# Fitting a nanobody to an antibiotic biosynthesis monooxygenase

How can a binder cover greasy side chains when charged ones lie right beside them? This site on an antibiotic biosynthesis monooxygenase from an unclassified Chloroflexota bacterium mixes both kinds across helices, a loop and a strand edge. All structures and binding effects here are a prediction model's presumably sensible guesses, and none is measured.

The target, possibly one domain of the protein: MITLTAKLTAAEGKADAMQAALVKMIAEVQAKEPGVMQYALHSVEGQPGVFFFYEQYADDAAFAAHRTTDHMKAFGAALGDLMDGRMELTRLNYIDGVKR

The starting nanobody: QVKLEESGGGLVQAGGSLRLSCAASERTVGRYNMAWFRQAPGAEREFVAVILWRRGRTYYADSVKGRFTISRDNAKVTVYLQMNNLKREDTAVYFCAVLLFVTTNDDEDYVGYWGQGTQVTVSS

Predicted complex (target, then binder):
């Protein structure tokens, strides 16, 4: 299980367009990538235009496949004019959690 | 489809300067973040510099800050790496790259396209 977070910041005036592109990408991942176990988009309180993904992949192969798909390439192209700065990507190691 | 061609590599004395160029040879060139990576003999490939499509913002590896400058000719989608005050540890094959996303980890996880590389050798 590969767990990571991604923080993305919209360029000034682009938050709505960026959110639409992010939601479209989620739909593509849901339909086409069974190896993506979580792909959960959040806004960040107090930080307009900042978006945060919590992501889980079944294994390294699922993460590698996610980065090479046609919908990933389309997503990257769509974000070129919408995103400010760099994406903050953080790899996480699971320790424990609540099970319900 | 993007094809990247590097040029400008060669042999240079320590303390000298060299300018690398990278041109897309295909007619269709999107709005791309462009980067330089390098690989020294026996080492893993490492990030050197990136220029973002939007506003031309730049980021550098700590080892090259103040010595290297990445720039771009917007009319031709040519990216340059000006390398000043070269050191022996700068000896490497230098690769031009297109990044789908630029991450703060300075890694190649989201490279969409690679060039073939150009050799830079810094003599003492």
């Amino acid at each position: 299980m590969i767990t990571l977070t991604a923080k993305l910041t919209a360029a000034e005036g682009k938050a709505d367009a960026m959110q639409a592109a992010l939601v479209k990408m989620i739909a593509e991942v849901q339909a086409k990538e069974p190896g993506v176990m979580q792909y959960a988009l959040h806004s960040v309180e107090g930080q307009p235009g900042v978006f945060f993904f919590y992501e889980q992949y079944a294994d390294d192969a699922a993460f590698a496949a996610h980065r090479t798909t046609d919908h990933m390439k389309a997503f990257g192209a769509a974000l070129g004019d919408l995103m400010d700065g760099r994406m903050e990507l953080t790899r996480l190691n699971y320790i424990d959690g609540v099970k319900r | 489809q993007v094809k990247l061609e590097e040029s400008g590599g060669g042999l240079v004395q320590a303390g000298g300067s060299l300018r690398l160029s990278c041109a897309a040879s295909e007619r269709t060139v999107g709005r791309y973040n462009m980067a330089w990576f390098r690989q020294a003999p026996g080492a893993e490939r490492e990030f050197v510099a990136v220029i973002l499509w939007r506003r031309g913002r730049t980021y550098y590896a700590d080892s090259v800050k103040g010595r290297f400058t990445i720039s771009r000719d917007n009319a031709k989608v040519t990216v340059y790496l000006q390398m000043n005050n070269l050191k022996r540890e700068d000896t490497a094959v230098y690769f031009c790259a297109v990044l789908l996303f630029v991450t703060t980890n300075d890694d190649e996880d989201y490279v969409g396209y690679w060039g073939q590389g150009t050799q830079v050798t810094v003599s003492s």

Residues are numbered sequentially along each chain, not by an antibody scheme. Each step mutates the parent sequence, meaning the best design so far, and is compared with it.

## T104M

Q: What does T104M do in the binder's CDR3 loop?

A: It is computed to be unfavorable. Like threonine, methionine touches target R86 and E88 and keeps a backbone hydrogen bond with M87, so the contacts do not explain the loss. T104 stays.

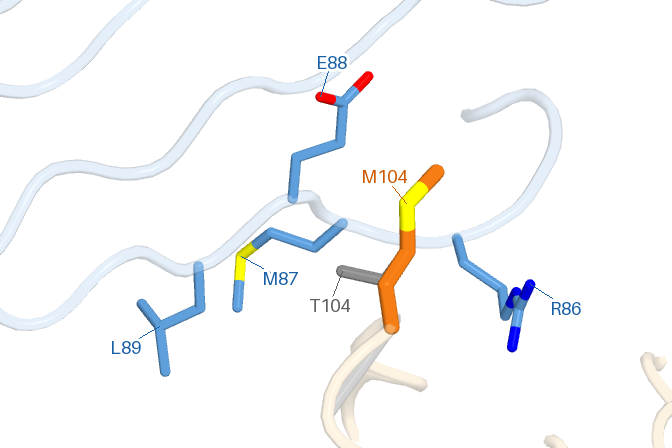
T104M near target R86, M87 and E88, with the old side chain gray, the new one orange and target residues blue. These views use one predicted model apiece and draw its polar contacts as dashes; the description keeps to bonds found in a majority of the models.

## Y59N

Q: How does Y59N in CDR2 fare?

A: The modelled interaction is essentially unchanged. Tyrosine rests against target R86, whereas the shorter asparagine only grazes it, suggesting the ring is dispensable here. The parent sequence stands.

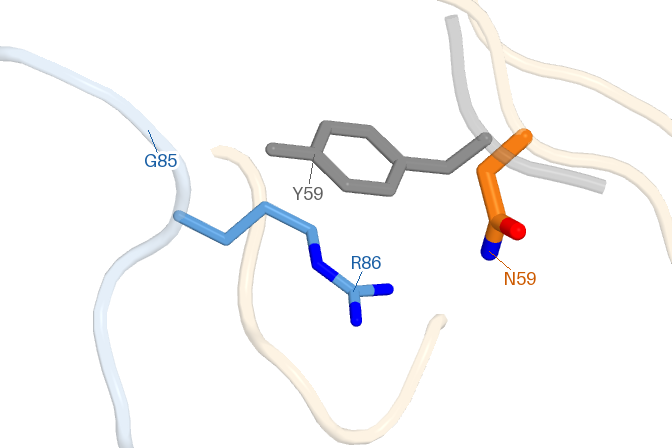
Y59N beside target G85 and R86.

## R31G/L100D

Q: What follows from R31G/L100D, in CDR1 and CDR3?

A: The pair is computed to be strongly unfavorable, and is dropped. Binder R31 touches target D81 and binder L100 touches target K73, but the variant cannot be placed reliably. Removing an arginine beside an acid or charging a nonpolar contact could each be responsible.

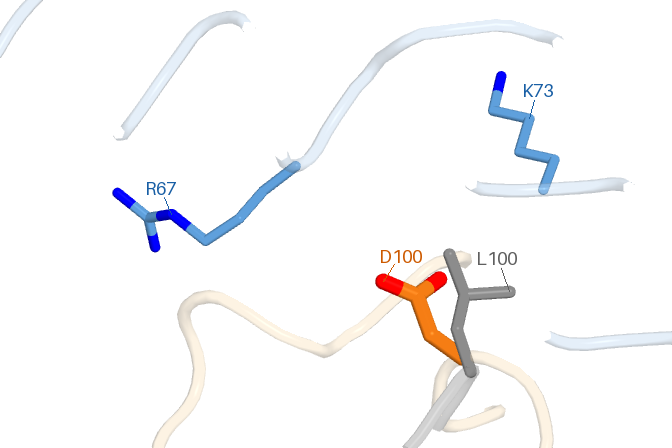
L100D near target R67 and K73, with the variant laid onto the earlier design's pose.

## R54Q

Q: What happens with R54Q in CDR2?

A: The mutation is computed to be neutral. Arginine lies against target A11, while glutamine merely brushes A11, G80, D81 and M83. The positive charge seems to contribute little here.

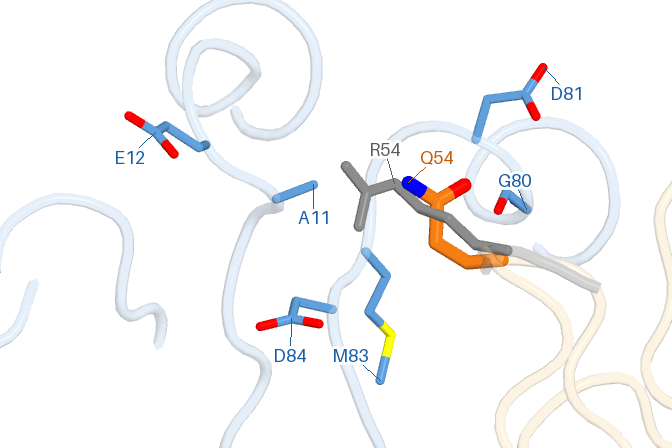
R54Q near target A11, G80, D81 and M83.

## R54H

Q: And R54H at the same position?

A: Modelled binding again holds level. Histidine keeps the contact with target A11 and adds D84. The position appears tolerant of polar side chains, and R54 remains.

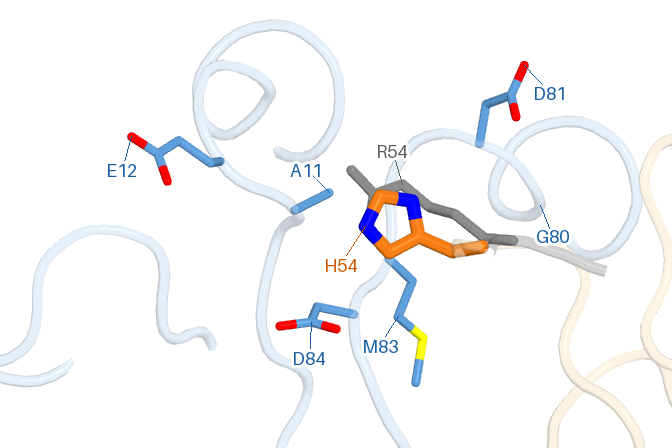
R54H near target A11 and D84.

## V102P

Q: What is the effect of V102P in CDR3?

A: The modelled interaction gets weaker, so valine stays. Both residues touch target R86 and hydrogen-bond to the M87 backbone, although binder R31 loses target D81. Proline's rigid ring and missing amide hydrogen may suit this backbone pairing poorly.

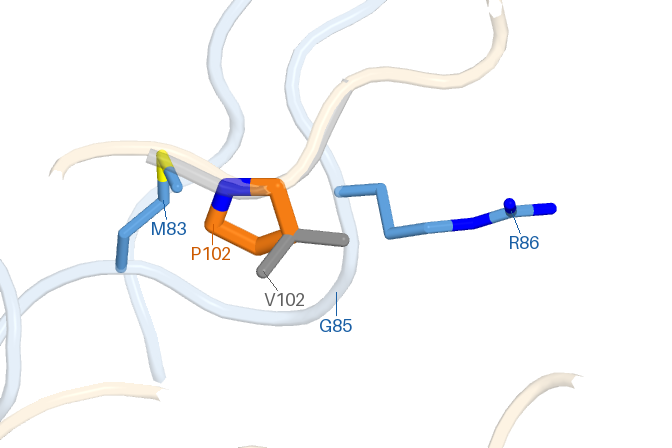
V102P near target M83, G85 and R86.

## Y59R

Q: How does Y59R compare with the parent sequence?

A: It makes no appreciable computed difference and is not kept. Arginine touches target R86 as tyrosine does, but brings two positive charges together. Solvent may soften the repulsion.

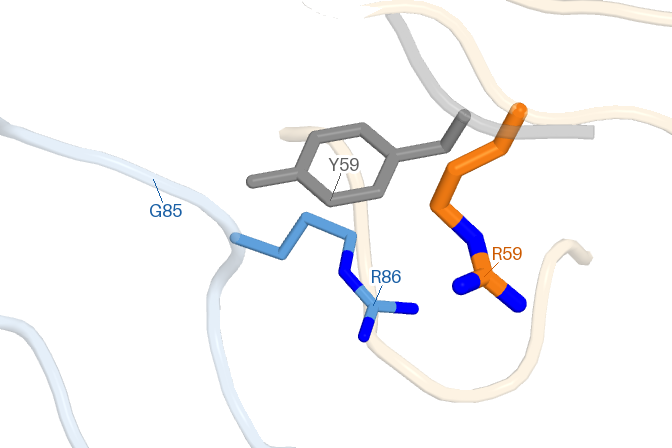
Y59R beside target G85 and R86.

## V102D/T103R

Q: What comes of V102D/T103R in CDR3?

A: The modelled interaction gets much weaker, and both are discarded. In the parent sequence, V102 pairs with the backbone of target M87, and T103 only skims R86 and M87. The variant has no trustworthy placement. Two new charges may disrupt this stretch, though their effects cannot be separated.

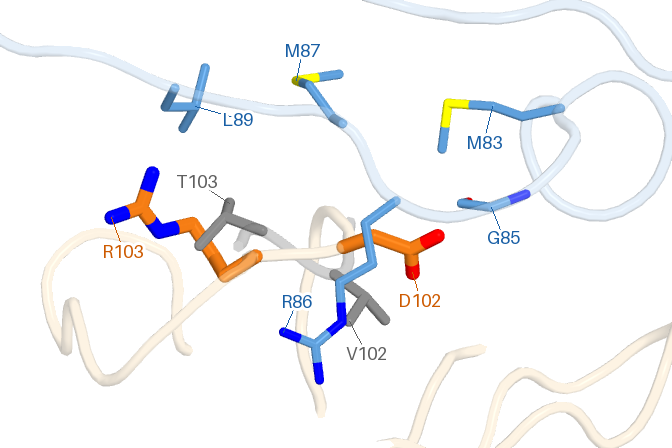
V102D/T103R near target G85, R86, M87 and L89.

## V102F/T104I

Q: Where does V102F/T104I lead?

A: Together they are computed to be unfavorable, leaving the parent sequence in place. Both positions still bond to the backbone of target M87, but binder Y59 loses target R86 and binder N105 loses its hydrogen bond to target L89. The added bulk may shift the loop.

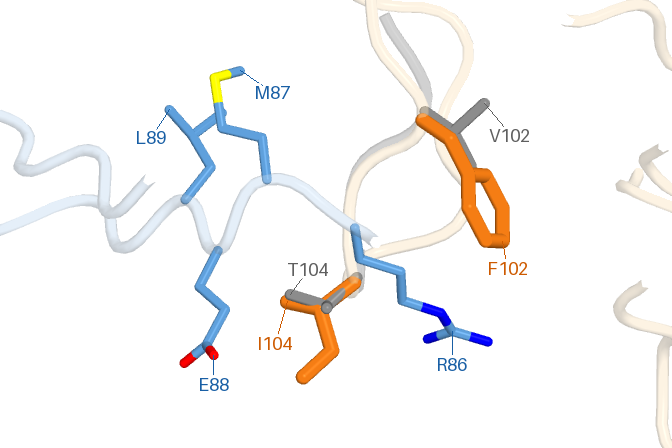
V102F/T104I along target R86, M87, E88 and L89.

## N105Q

Q: What does N105Q change in CDR3?

A: Predicted binding stays about the same. The longer amide preserves asparagine's hydrogen bond to the backbone of target L89 and adds some packing there. Either amide seems adequate, and N105 is retained.

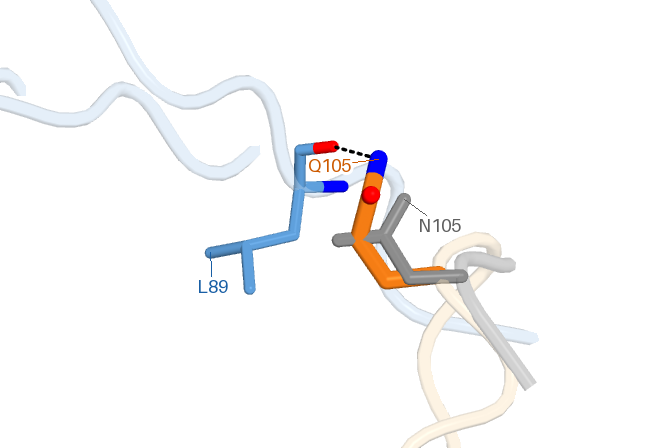
N105Q beside target L89.

## D109M

Q: How does D109M in CDR3 turn out?

A: It is computed to be favorable and enters the parent sequence. Aspartate forms a salt bridge with target R67. Methionine gives that up, but keeps the packing and backbone hydrogen bond with R67 and reaches F63. Nonpolar contact beside that ring may be worth more than the charge pair. Binder Y32 and T103 also pick up target A77 and L89, respectively.

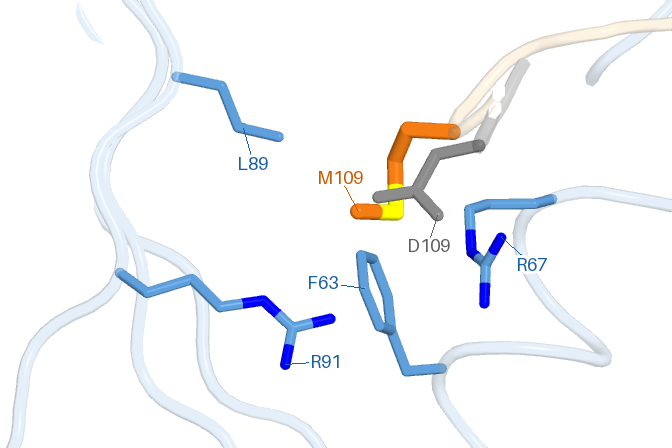
D109M near target F63 and R67.

## Y59L/V102I

Q: What does Y59L/V102I do to the new parent sequence?

A: The modelled interaction becomes far weaker, and neither is kept. Both positions still touch target R86, and the M87 backbone bond survives. Only the contact of binder L52 with target G85 disappears, which hardly explains so large a drop or identifies the mutation responsible.

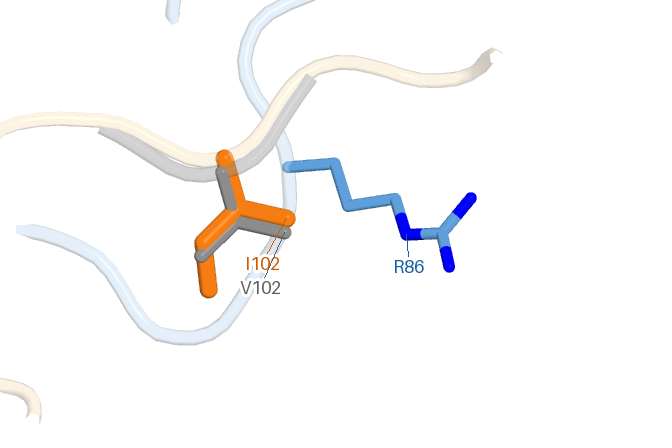
V102I beside target R86.

## F101L

Q: What is the outcome of F101L in CDR3?

A: The modelled interaction gets stronger, and leucine is carried forward. Phenylalanine touches target F75, G76, L79, M83 and M87, whereas leucine touches just F75 and M87. The smaller side chain may fit this hydrophobic patch with less strain.

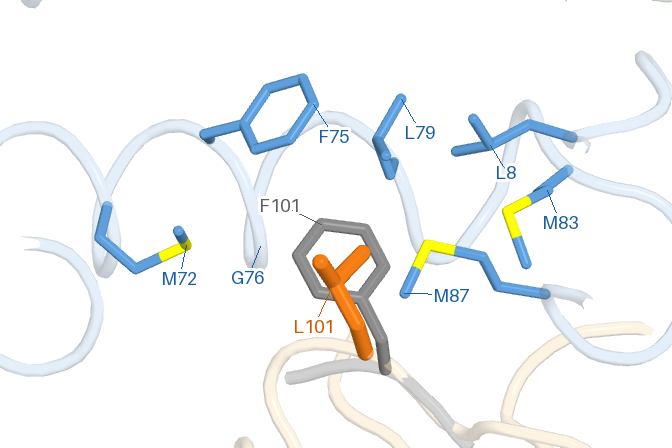
F101L among target F75, G76, L79, M83 and M87.

## W53R/E108D

Q: How does W53R/E108D, spanning CDR2 and CDR3, fare?

A: The pair is computed to be favorable, and both join the parent sequence. Like tryptophan, R53 lies against target G80 and D81, but it also forms a salt bridge with D81, which binder R31 relinquishes. E108 has no stable target contact, whereas D108 bridges to target R67 and R91 and touches F63 and L89. Both new charges complement their surroundings, so either or both may bring the gain.

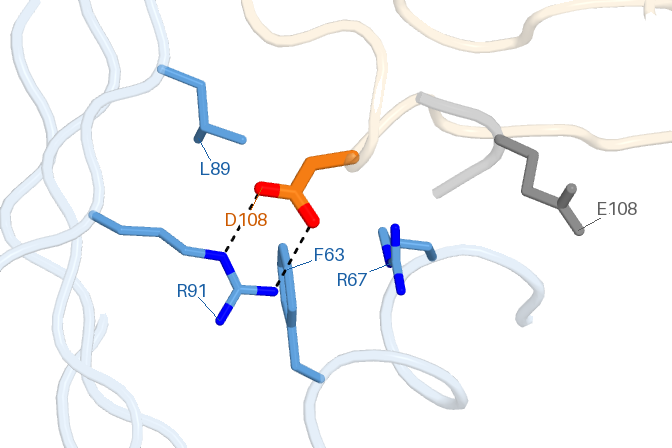
E108D near target F63, R67, L89 and R91, with the old binder laid onto the new pose.

## Y59E

Q: What happens when Y59E is tried?

A: It is computed to be strongly unfavorable, so tyrosine stays. Glutamate replaces ring packing with a salt bridge to target R86, but binder L52 loses target G85 and binder R54 approaches the like charge of target K14. Since asparagine and arginine are tolerated in an earlier parent sequence, the negative charge may be what unsettles CDR2.

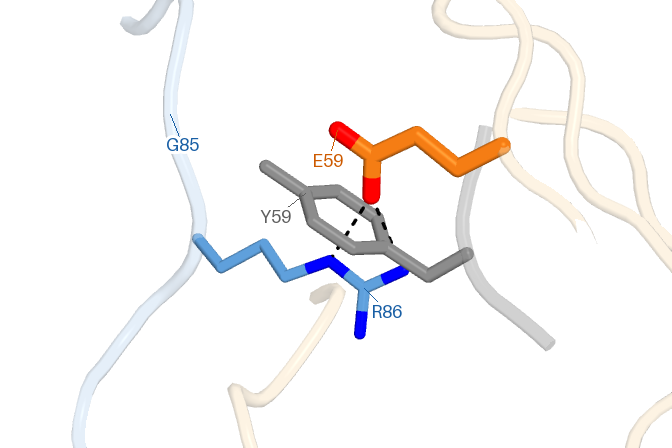
Y59E beside target G85 and R86.

## Y110D

Q: What results from Y110D in CDR3?

A: The modelled interaction gets much weaker, and Y110 is kept. Tyrosine covers target R67, M72 and M87. Aspartate forms a salt bridge with R67 but abandons both methionines, and binder D108 loses target F63. The charge pair probably cannot repay the lost nonpolar cover.

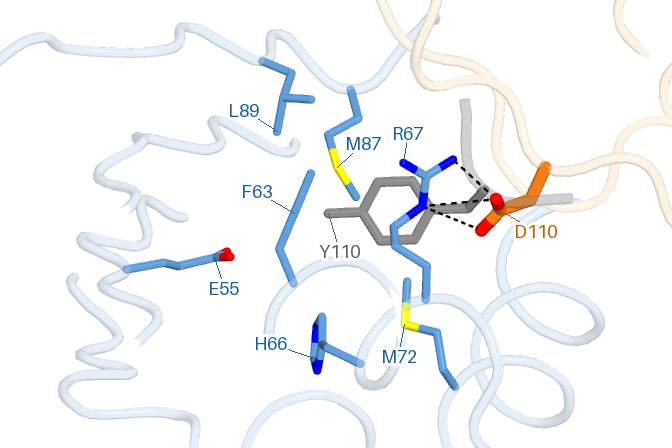
Y110D near target R67, M72 and M87.

## T104I

Q: What does T104I do on its own?

A: The computed effect is negligible, and the parent sequence stands. Isoleucine keeps the contacts with target R86, M87 and E88, trading a hydrogen bond to L89 for a backbone one to R86. Binder D108 loses its bridge to target R67. Unlike methionine, isoleucine shares threonine's β-branching, which may suit this strand-like stretch.

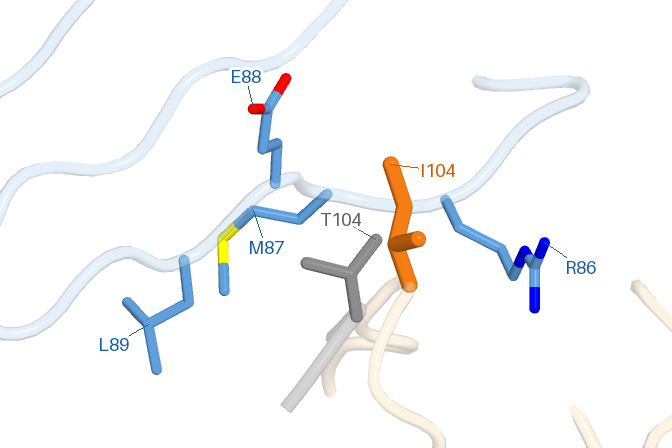
T104I along target R86, M87, E88 and L89.

## The resulting design

The best design carries W53R/F101L/E108D/D109M. It is predicted to bind far better than the start, with a confidently modelled interface.

Its sequence: QVKLEESGGGLVQAGGSLRLSCAASERTVGRYNMAWFRQAPGAEREFVAVILRRRGRTYYADSVKGRFTISRDNAKVTVYLQMNNLKREDTAVYFCAVLLLVTTNDDDMYVGYWGQGTQVTVSS

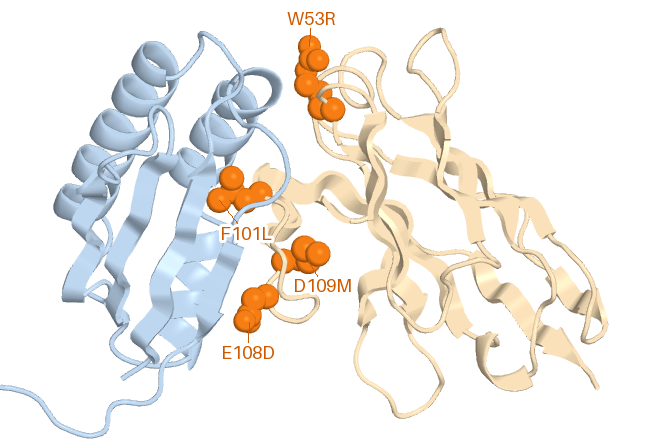
The final complex, with the target pale blue, the binder pale orange and side chains that differ from the start as orange spheres.

## What this target wants

The predictions favor a CDR3 that pairs with the backbone of target M87 through binder positions 102 and 104, with valine at 102 and threonine or isoleucine at 104. Around it they favor nonpolar cover: leucine at binder 101 against target F75 and M87, tyrosine at 110 over M72 and M87, and methionine at 109 beside R67.

Charge is favored in particular places, with binder R53 facing target D81 and binder D108 facing R67 and R91, although these two are tested only together. Binder R54 and R57 pair with target D84, but position 54 appears flexible in its requirements.

The predictions disfavor acids at binder 59 and 110, proline at 102 and methionine at 104, as well as every tested pair that replaces V102 or L100. On this surface, a new salt bridge alone does not promise stronger predicted binding, especially where it costs existing packing.